Antibody variants against a Thermoactinomyces Sm domain

The site on this Sm domain-containing protein from Thermoactinomyces poses a mixed chemical problem. A strand offers backbone groups that need hydrogen-bond partners, the neighboring helix places hydrocarbon side chains among polar ones, and the tail combines prolines with charges of both signs. A binder has to cover the nonpolar surface while keeping the polar groups satisfied.

Target sequence: MNREQDQILSQLKEKGDTVKIYLVNGYQYQGKVNDFDKYTLSIEVDGEMFVISKKMVSTIEMSKPPEMF

Starting antibody Fv: VH: QVQLVQSGAEVKKPGSSVKVSCKASGGTDDFYATSWVRQAPGQGLEWMGWILELVGLTNYAQKFQGRVIITADESSNTAYMELNSLKSEDTAVYYCAKSPLLAFDIRSNDGRDVMAIWGQGTMVTVSS VL: DIVLTQTPLSLPVSLGDQASISCRSSQSLVHIGGNNYLHWYLQKPGQSPKLLIYKASNRASGVPDRFSGSGSGTDFTLKISRVEAEDLGVYFCSQSSHGFQRTFGAGTKLELK

Predicted starting complex, target first:
Amino acid sequence: MNREQDQILSQLKEKGDTVKIYLVNGYQYQGKVNDFDKYTLSIEVDGEMFVISKKMVSTIEMSKPPEMF
Amino acid sequence: QVQLVQSGAEVKKPGSSVKVSCKASGGTDDFYATSWVRQAPGQGLEWMGWILELVGLTNYAQKFQGRVIITADESSNTAYMELNSLKSEDTAVYYCAKSPLLAFDIRSNDGRDVMAIWGQGTMVTVSS
Amino acid sequence: DIVLTQTPLSLPVSLGDQASISCRSSQSLVHIGGNNYLHWYLQKPGQSPKLLIYKASNRASGVPDRFSGSGSGTDFTLKISRVEAEDLGVYFCSQSSHGFQRTFGAGTKLELK
């Protein structure tokens, strides 16, 4: 589902919120989405940049509480 | 503060359709769906489905598959739920809710949501 | 579908009592990362449901600290440390942990003795 994935990643990059990215192998990264292309995304974790294959991503966990009004 | 205002009560005949609107009074940059839940008189809550508005993705409860259509109009900040082929057992209060995503499961194209803000409800009566 | 079983279905109390409501899931609600997407709602008489607790133990904004949620996997509990009149109504648990189908428990009515 590259279209939905790209829409989500684009919004995360624009907002700059910290998220948790869980990989299919159980590894996780907590940081800000920096950029992405067709096959990869980069995430900044404590000033270090990590490049992740998009195929490895299972779940993106949002860091903000649910919007309450 | 976001508020959800739903369209007014409706009385319908069996076999007809109803379309309920849900207008949001504000917005957010967060990821969310608009969810639809109904409650028959004296009964509990029953999830009907949702639309994930960023991508236009819909998911329906199996019970309503084929009878329910959930849509959204971004320009008017309004979501809709249409229920077709009405029966007397469809008599209920129909709620919309804004459902922020706590997580998004990319591989299944589904979100882990919570219904944070609810509309006032719309009573739909189907009289035979 | 994941079935959520709430007990008791009716919970008579006096004001100032502690109340405890159980929600048991037919399947584990543990999701990747250890999160349980089990939520609690209160529906006061004549009103829409209102979110109280999300992800088993997190209070929604504006919810008094006398409400607490706990549990993991299949067993979850909502506690009210000192019941007030505004707490009366029907409490529902709900899950969004697995699959496309969201489900609700049947509800627990918190009412005066």
């Amino acid at each position: 589902m590259n279209r939905e994935q790209d829409q989500i990643l684009s919004q995360l990059k624009e907002k700059g919120d910290t998220v948790k990215i869980y990989l299919v192998n159980g590894y996780q990264y907590q940081g800000k989405v920096n950029d992405f292309d067709k096959y990869t995304l980069s995430i900044e974790v404590d000033g270090e940049m990590f490049v992740i294959s998009k195929k490895m991503v299972s779940t993106i966990e949002m860091s903000k509480p649910p919007e309450m009004f | 503060q976001v508020q959800l205002v739903q369209s007014g009560a409706e009385v319908k005949k069996p076999g007809s359709s109803v379309k309920v609107s849900c207008k949001a009074s504000g917005g957010t940059d967060d990821f969310y769906a608009t969810s639809w839940v109904r409650q028959a008189p004296g009964q509990g809550l029953e999830w009907m489905g949702w639309i994930l508005e960023l991508v236009g993705l819909t998911n329906y409860a199996q019970k309503f598959q084929g009878r329910v259509i959930i849509t959204a109009d971004e320009s008017s900040n309004t979501a809709y739920m249409e229920l077709n082929s009405l029966k007397s057992e469809d008599t209920a209060v129909y709620y919309c809710a804004k459902s922020p995503l706590l997580a998004f499961d990319i591989r299944s194209n589904d979100g882990r949501d919570v219904m944070a803000i609810w509309g006032q409800g719309t009573m739909v009566t189907v009289s035979s | 579908d994941i079935v959520l079983t709430q007990t008791p279905l009716s919970l008579p109390v006096s004001l100032g009592d502690q109340a405890s409501i159980s929600c048991r899931s037919s399947q584990s609600l543990v999701h990747i990362g250890g999160n349980n997407y089990l939520h609690w709602y209160l529906q006061k008489p004549g009103q829409s449901p209102k979110l109280l607790i999300y992800k088993a133990s997190n209070r929604a904004s504006g919810v008094p600290d006398r409400f607490s949620g706990s549990g993991s996997g299949t067993d979850f509990t909502l506690k009210i440390s000192r019941v007030e009149a505004e707490d009366l109504g029907v409490y529902f648990c709900s899950q969004s942990s697995h699959g496309f189908q969201r489900t609700f428990g049947a509800g627990t009515k918190l009412e005066l003795k």

The structures and binding outcomes described here all come from computational prediction, and none is measured. Antibody residues are labelled heavy or light and numbered sequentially along each chain.

In the starting model, CDR-H3 runs alongside the target strand, with heavy Leu102, Phe104 and Ile106 bonding backbone to backbone with target Met62, Ile60 and Ser58. CDR-H1 and CDR-H2 meet the first helix, while the light chain reaches target Tyr22, Thr59, Glu61 and Pro66. Each variant is made from and compared with the reference, meaning the best design up to that point.

Variant 1. Heavy Pro100His, in CDR-H3, is predicted to improve binding. The proline rests only against target Pro66. Histidine extends that contact along target Lys64 and Pro65 and hydrogen-bonds to the Lys64 backbone. A flat ring with polar nitrogens plausibly suits a tail that presents both proline rings and exposed backbone. A few contacts elsewhere lapse, including that of heavy Ala103 with target Glu61. This variant becomes the reference.

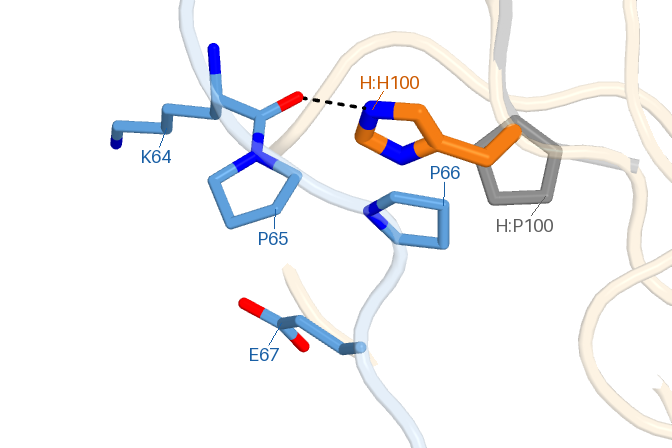
Heavy Pro100His beside target Lys64, Pro65, Pro66 and Glu67, with the old side chain in gray, the new one in orange and target residues in blue. Only one of the repeated predictions is pictured each time, with dashes for its possible hydrogen bonds; some don't hold up in repeat predictions, and the text doesn't count them.

Variant 2. With heavy Phe104Tyr, in CDR-H3, predicted binding is unchanged. Either ring lies against target Ile8, and the backbone bond to target Ile60 persists. The added hydroxyl seems to fit without finding a partner, and the reference keeps phenylalanine.

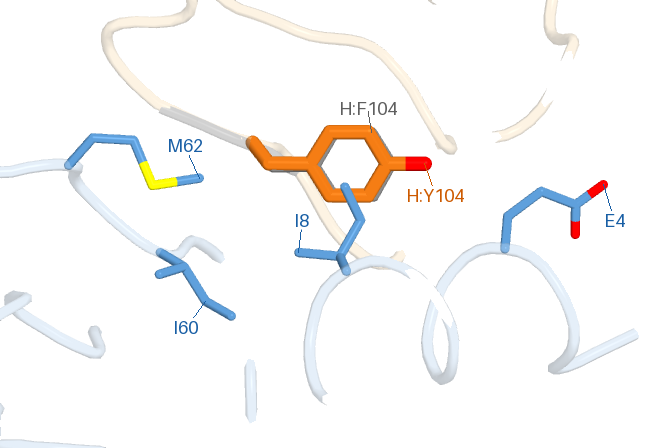
Heavy Phe104Tyr with target Glu4, Ile8, Ile60 and Met62.

Variant 3. Heavy Ile106Pro/Asn109Asp, in CDR-H3, together with light Ile32Val, in CDR-L1, gives a large predicted loss. Heavy Pro106 touches target Val57 and Ile60, but it has no amide hydrogen to donate, and the backbone bond to target Ser58 disappears. Heavy Asp109 gives up the asparagine's hydrogen bond to target Asn2 and its contact with Glu4. The shorter light Val32 keeps target Tyr22 but no longer reaches Thr59. Broken strand pairing is a likely cause, though the changes are not separated. None is kept.

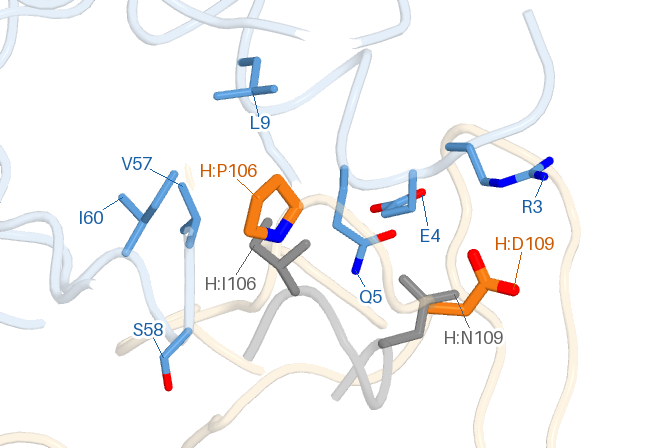
Heavy Ile106Pro/Asn109Asp with target Arg3, Glu4, Gln5, Leu9, Val57, Ser58 and Ile60.

Variant 4. Heavy Asp29Ser, in CDR-H1, is predicted to be tolerated, with no gain. Neither side chain holds a steady contact with the target here, which probably explains why removing the charge matters little. Nearby, heavy Tyr32 picks up a hydrogen bond to the backbone of target Glu67. The reference stands.

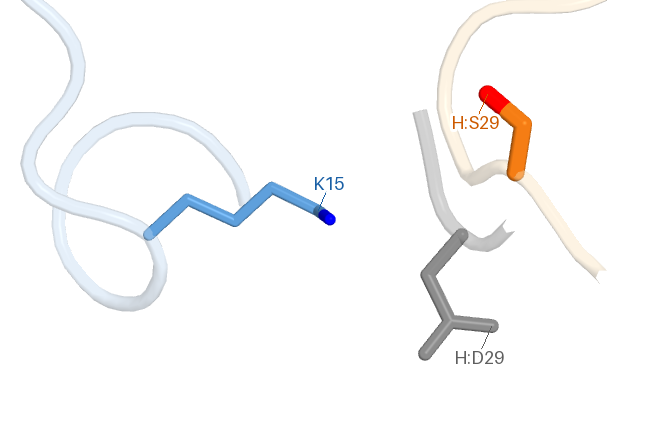
Heavy Asp29Ser near target Lys15.

Variant 5. Heavy Leu57Trp, in CDR-H2, leaves predicted binding about the same. The leucine has no consistent partner, whereas the larger indole reaches target Glu4 and Ile8 on the helix. Heavy Asn109 meanwhile loses its contact with target Glu4. Covering more surface is evidently not enough here, and the change is dropped.

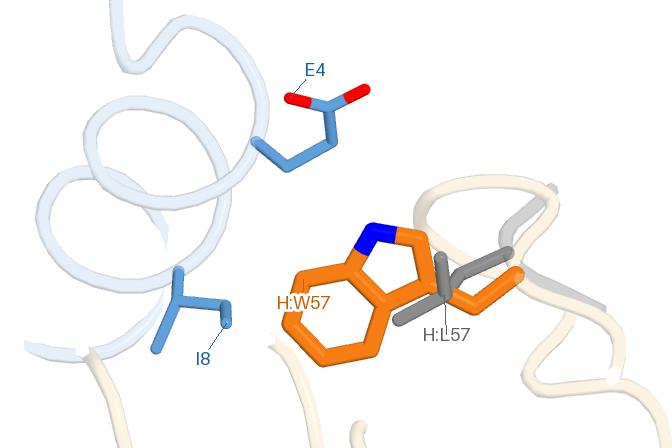
Heavy Leu57Trp with target Glu4 and Ile8.

Variant 6. Heavy Asp30Gln/Phe104Arg with light Tyr54Lys is predicted to impair binding severely. In CDR-H1, heavy Gln30 loses the aspartate's salt bridges to target Lys15 and Lys64. Heavy Arg104 retains the Ile8 contact and Ile60 backbone bond with the target and adds a salt bridge to its Glu4. In the framework, light Lys54 abandons the tyrosine's contact with target Pro66. Heavy Phe31 also comes away from target Ile8, Gln11 and Leu12. Putting charges in place of aromatic rings may disturb the nonpolar packing more than a new salt bridge can repay. The set is discarded.

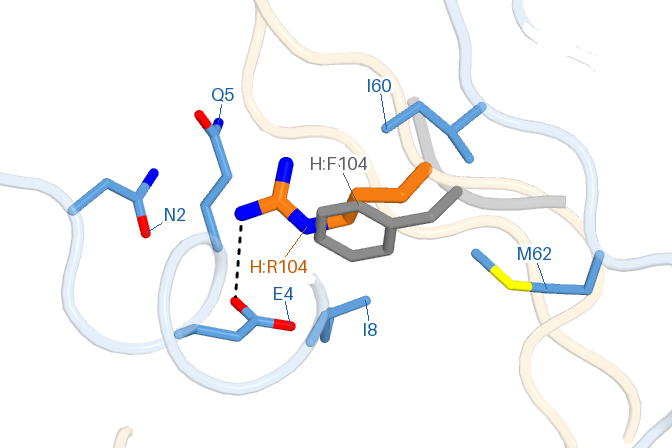
Heavy Phe104Arg with target Asn2, Glu4, Gln5, Ile8, Ile60 and Met62.

Variant 7. Heavy Phe31Leu/Leu52Ile/Asp105Gln, spanning all three heavy CDRs, is computed to be strongly unfavorable. Heavy Phe31 covers target Ile8, Gln11 and Leu12, while leucine reaches only Ile8. Heavy Gln105 still touches target Thr59 but lacks the aspartate's hydrogen bond. Heavy position 52 has no steady target contact in either form. Reduced helix coverage and the missing bond could both contribute, and the reference is retained.

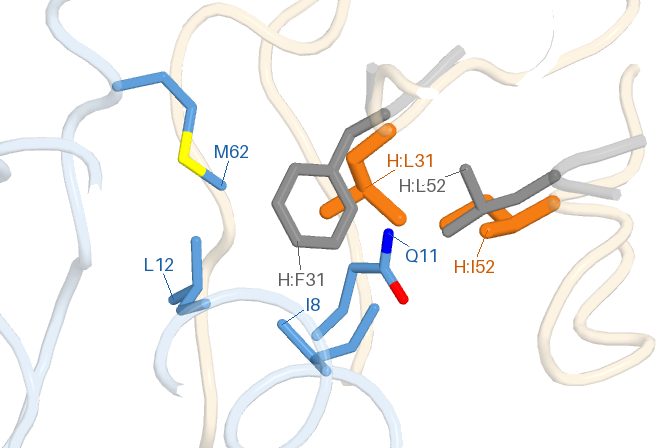
Heavy Phe31Leu/Leu52Ile with target Ile8, Gln11, Leu12 and Met62.

Variant 8. For heavy Val55Ser/Ala103Met with light Asn35His, predicted binding is sharply reduced. In CDR-H2, heavy Ser55 keeps target Glu4 but loses Gln7. In CDR-H3, heavy Ala103 only grazes the strand, whereas methionine presses against target Thr59 and Glu61. In CDR-L1, light His35 preserves the hydrogen bond to target Glu61 and adds packing there. However, heavy Asp105 loses its bond to target Thr59, and light Lys55 loses its salt bridge to target Glu61. The bulkier residues may crowd this polar face of the strand. Nothing is carried forward.

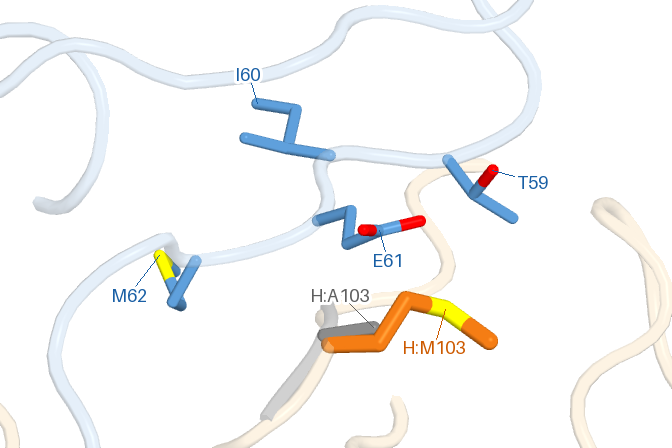
Heavy Ala103Met with target Thr59, Ile60, Glu61 and Met62.

Variant 9. Light Gly33Asn, in CDR-L1, makes no appreciable difference to predicted binding. Glycine scarcely reaches target Tyr22, while asparagine lies against it and hydrogen-bonds to target Glu61. Its neighbor, light Ile32, loses contact with target Tyr22 and Thr59, so the loop appears to trade one set of contacts for another. Glycine stays.

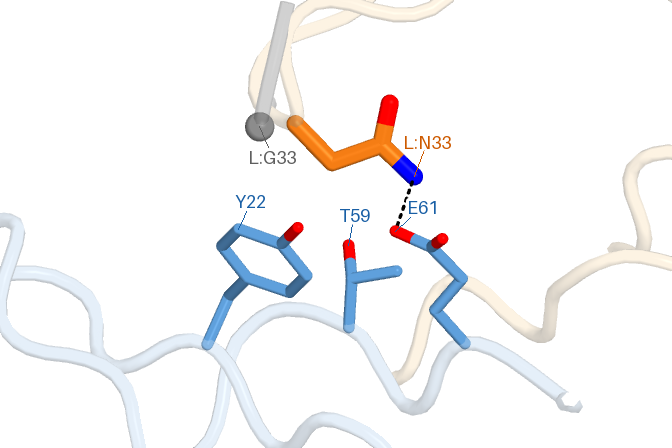
Light Gly33Asn with target Tyr22, Thr59 and Glu61.

Variant 10. Heavy Asp30Gly/Leu102Phe/Ile106Phe brings a predicted gain. Heavy Phe106 keeps the backbone bond to target Ser58 and the contact with Gln5, adds a hydrogen bond involving backbone with Gln5, and reaches Leu9, Val57 and Ile60. Its ring seems well suited to this nonpolar space between helix and strand. Heavy Phe102 holds the backbone bond to target Met62 and adds packing on Pro66.

Heavy Gly30 forfeits the salt bridges to target Lys15 and Lys64 but also removes a negative charge near target Asp17. The salt bridge from light Lys55 to target Glu61 goes too, so these ion pairs appear dispensable in this setting. Added aromatic packing is a reasonable explanation, although no single change can be credited. All three enter the new reference.

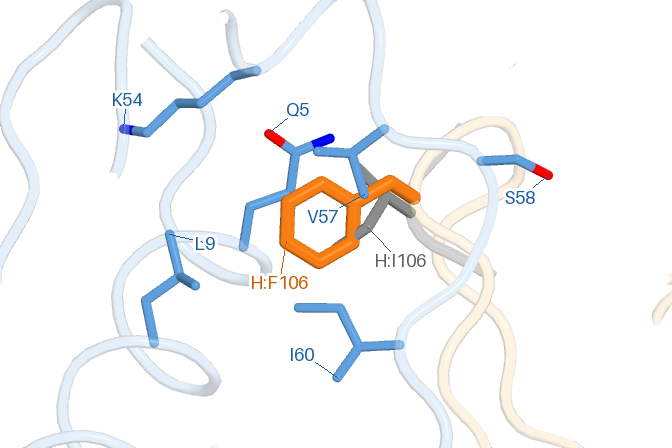
Heavy Ile106Phe with target Gln5, Leu9, Lys54, Val57, Ser58 and Ile60.

Variant 11. Heavy Leu57Trp/Phe104Tyr with light Gly33Asn is predicted to impair binding, although each was neutral alone on the previous reference. Heavy Trp57 touches only target Glu4, as leucine now does, and heavy Tyr104 repeats the phenylalanine's contacts. Light Asn33 again engages target Tyr22 and Glu61. At the tail, heavy His100 loses its hold on target Lys64, and heavy Phe102 shifts from target Pro66 to Phe69. Changes that are harmless separately need not stay so when combined on a new background. The reference is unchanged.

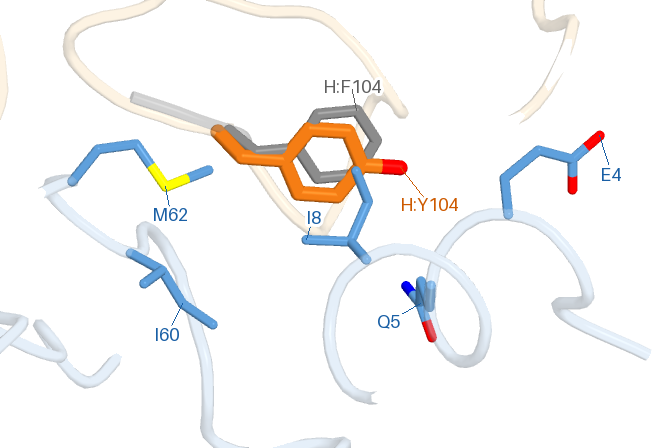
Heavy Phe104Tyr with target Glu4, Gln5, Ile8, Ile60 and Met62.

Variant 12. Heavy Tyr32Pro/Ala103Leu with light Gly33Pro is predicted to be very damaging. The complex cannot be modelled reliably, so the new contacts are unknown. In the reference, heavy Tyr32 in CDR-H1 bonds to the backbone of target Glu67, heavy Ala103 skims the strand, and light Gly33 sits near target Tyr22. The prolines could distort their loops, and leucine could crowd the strand, but these remain conjectures. The changes are set aside.

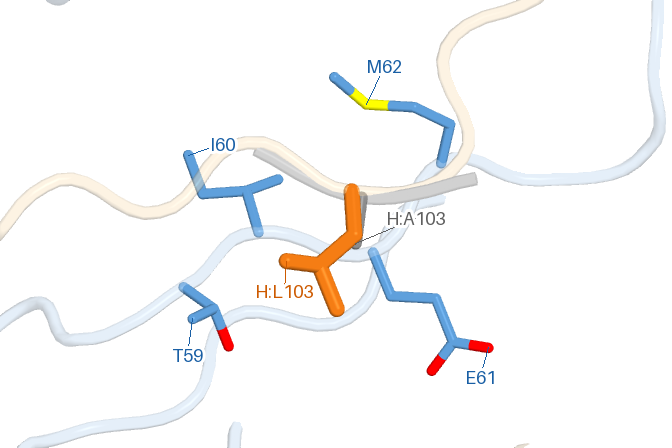
Heavy Ala103Leu with target Thr59, Ile60, Glu61 and Met62.

Variant 13. Heavy Val55Ile/Phe104Tyr with light Gly33Asn is computed to be neutral. Heavy Ile55 adds target Ile8 to the valine's contact with Gln7, while heavy Tyr104 and light Asn33 behave as in variant 11. Heavy His100 again lets go of target Lys64, so that loss alone cannot explain the earlier result. The two variants differ only at heavy 55 and 57, and the contacts do not clearly account for their different outcomes. The reference holds.

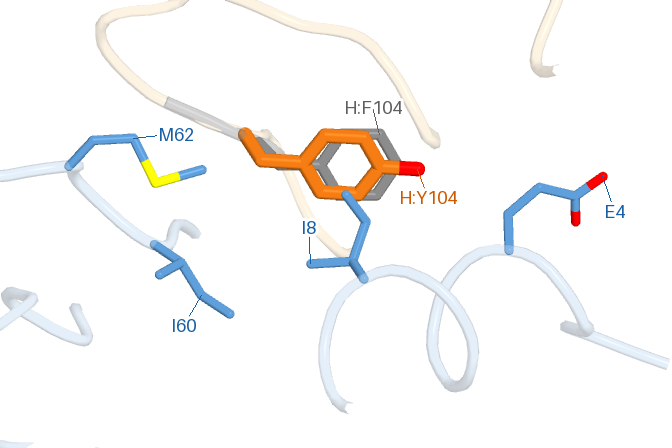
Heavy Phe104Tyr beside target Glu4, Ile8, Ile60 and Met62.

Variant 14. Heavy Asp29Asn/Leu101Tyr/Ile117Thr results in a predicted loss. Heavy Asn29 removes a negative charge close to target Glu67, which ought to ease repulsion. In CDR-H3, heavy Tyr101 loses the leucine's marginal contact with target Met62, and heavy Thr117 brushes only Met68 where isoleucine also grazes Glu67 and Phe69. Heavy His100 releases target Lys64, and light Tyr54 releases target Pro66. With so little direct contact at the changed positions, the effect may be indirect, through loop shape and the seating of the tail. None of the changes is adopted.

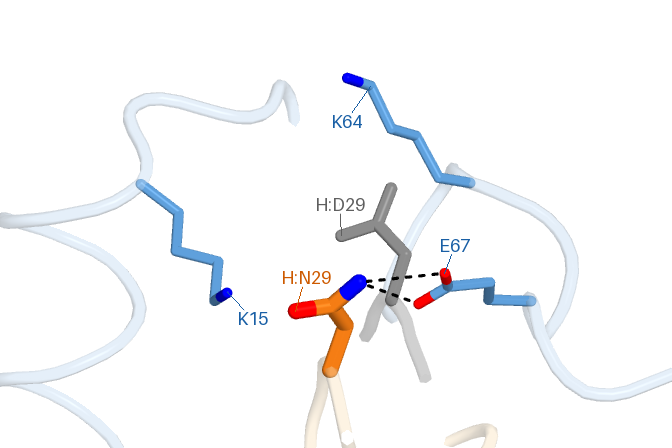
Heavy Asp29Asn with target Lys15, Lys64 and Glu67.

Variant 15. Heavy Val55Ile by itself is predicted to be tolerated, without advantage. The extra carbon reaches target Ile8 while the Gln7 contact remains, and heavy Phe31 gains a contact with target Lys15. This edge of the helix seems to accept either branched side chain, and valine is retained.

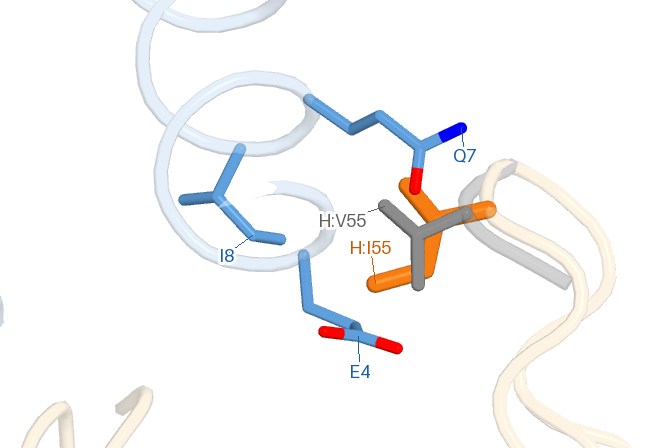
Heavy Val55Ile with target Glu4, Gln7 and Ile8.

Variant 16. Heavy Tyr32Leu/Val55Ile/Leu101Lys is computed to be highly unfavorable. Heavy Leu32 cannot make the tyrosine's hydrogen bond to the backbone of target Glu67 and finds no steady partner. Heavy Ile55 touches target Glu4 and Gln7, and heavy Lys101, like leucine, only grazes target Met62. Heavy His100 pulls away from target Lys64 and Pro65. Since Val55Ile is neutral alone, suspicion falls on the lost tyrosine, the new charge, or both. The variant is not kept.

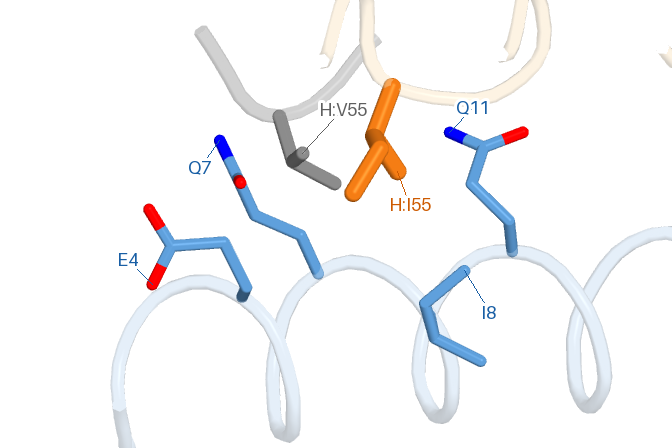
Heavy Val55Ile beside target Glu4, Gln7, Ile8 and Gln11.

Variant 17. Predicted binding is unchanged by heavy Leu54Val, in CDR-H2. Leucine hardly touches target Gln7, and valine settles against Gln11 instead, while heavy Asn109 loses its hydrogen bond to target Asn2. These look like peripheral adjustments, and the reference remains.

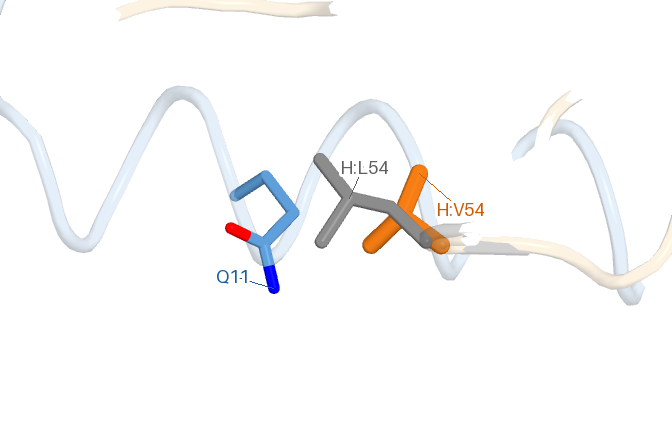
Heavy Leu54Val near target Gln11.

Variant 18. Heavy Asp105Pro/Phe106Val with light Gly33Lys leads to a large predicted loss. No dependable binding arrangement emerges, so only the old contacts can guide an explanation. Proline removes the side chain that bonds to target Thr59 and may bend the paired segment of CDR-H3. Valine is probably too small to replace the ring against target Leu9, Val57 and Ile60. Light Lys33 adds bulk and charge where glycine sat near target Tyr22. The changes are discarded.

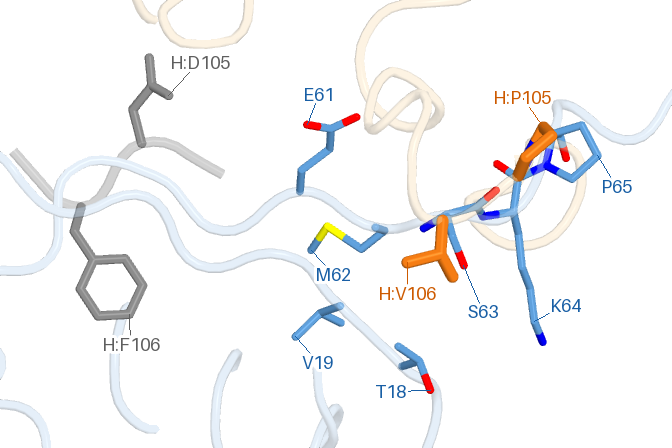
Heavy Phe106Val/Asp105Pro, laid onto the reference pose, with target Thr18, Val19 and Glu61 through Pro65.

The best design overall is variant 10, which carries heavy Asp30Gly/Pro100His/Leu102Phe/Ile106Phe and the original light chain. Its predicted binding is greatly improved over the start, and its interface is modelled with confidence.

Final sequence: VH: QVQLVQSGAEVKKPGSSVKVSCKASGGTDGFYATSWVRQAPGQGLEWMGWILELVGLTNYAQKFQGRVIITADESSNTAYMELNSLKSEDTAVYYCAKSHLFAFDFRSNDGRDVMAIWGQGTMVTVSS VL: DIVLTQTPLSLPVSLGDQASISCRSSQSLVHIGGNNYLHWYLQKPGQSPKLLIYKASNRASGVPDRFSGSGSGTDFTLKISRVEAEDLGVYFCSQSSHGFQRTFGAGTKLELK

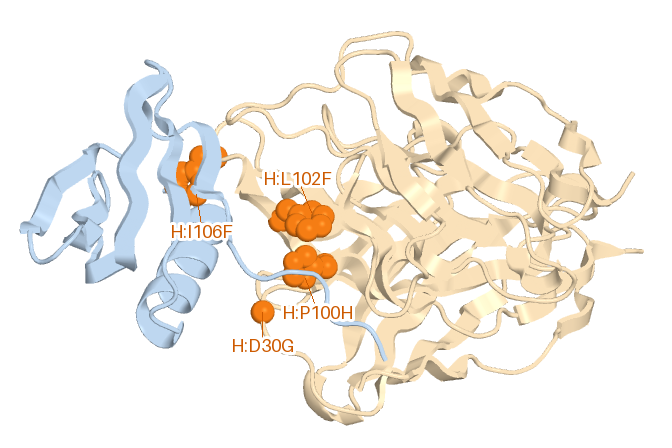
The final complex, with the target in pale blue, the antibody in pale orange and side chains that differ from the start as orange spheres.

The predictions favor a CDR-H3 whose backbone pairs with target Ser58, Ile60 and Met62 through heavy 106, 104 and 102, with aromatic side chains at these positions. Heavy Phe106 lies among target Leu9, Val57 and Ile60, phenylalanine or tyrosine at heavy 104 covers target Ile8, and heavy Phe102 meets target Pro66. Heavy Phe31 extends the nonpolar cover across the helix.

At the tail, the models favor rings that can also hydrogen-bond to backbone: heavy His100 at target Lys64, the only gain traced to a single change, and heavy Tyr32 at target Glu67. On the polar face of the strand, they favor a small heavy 103, with heavy Asp105 bonding to target Thr59 and light Asn35 to target Glu61. These latter preferences, like most of the aromatic ones, are inferred from combined changes.

The predictions argue against proline in the paired segment, extra bulk at heavy 103, and smaller or charged replacements for the interface aromatics, again on evidence from combinations. Added contacts at heavy 54, 55 and 57 or light 33 bring no predicted benefit alone, and salt bridges appear less valuable here than backbone pairing supported by well-placed rings.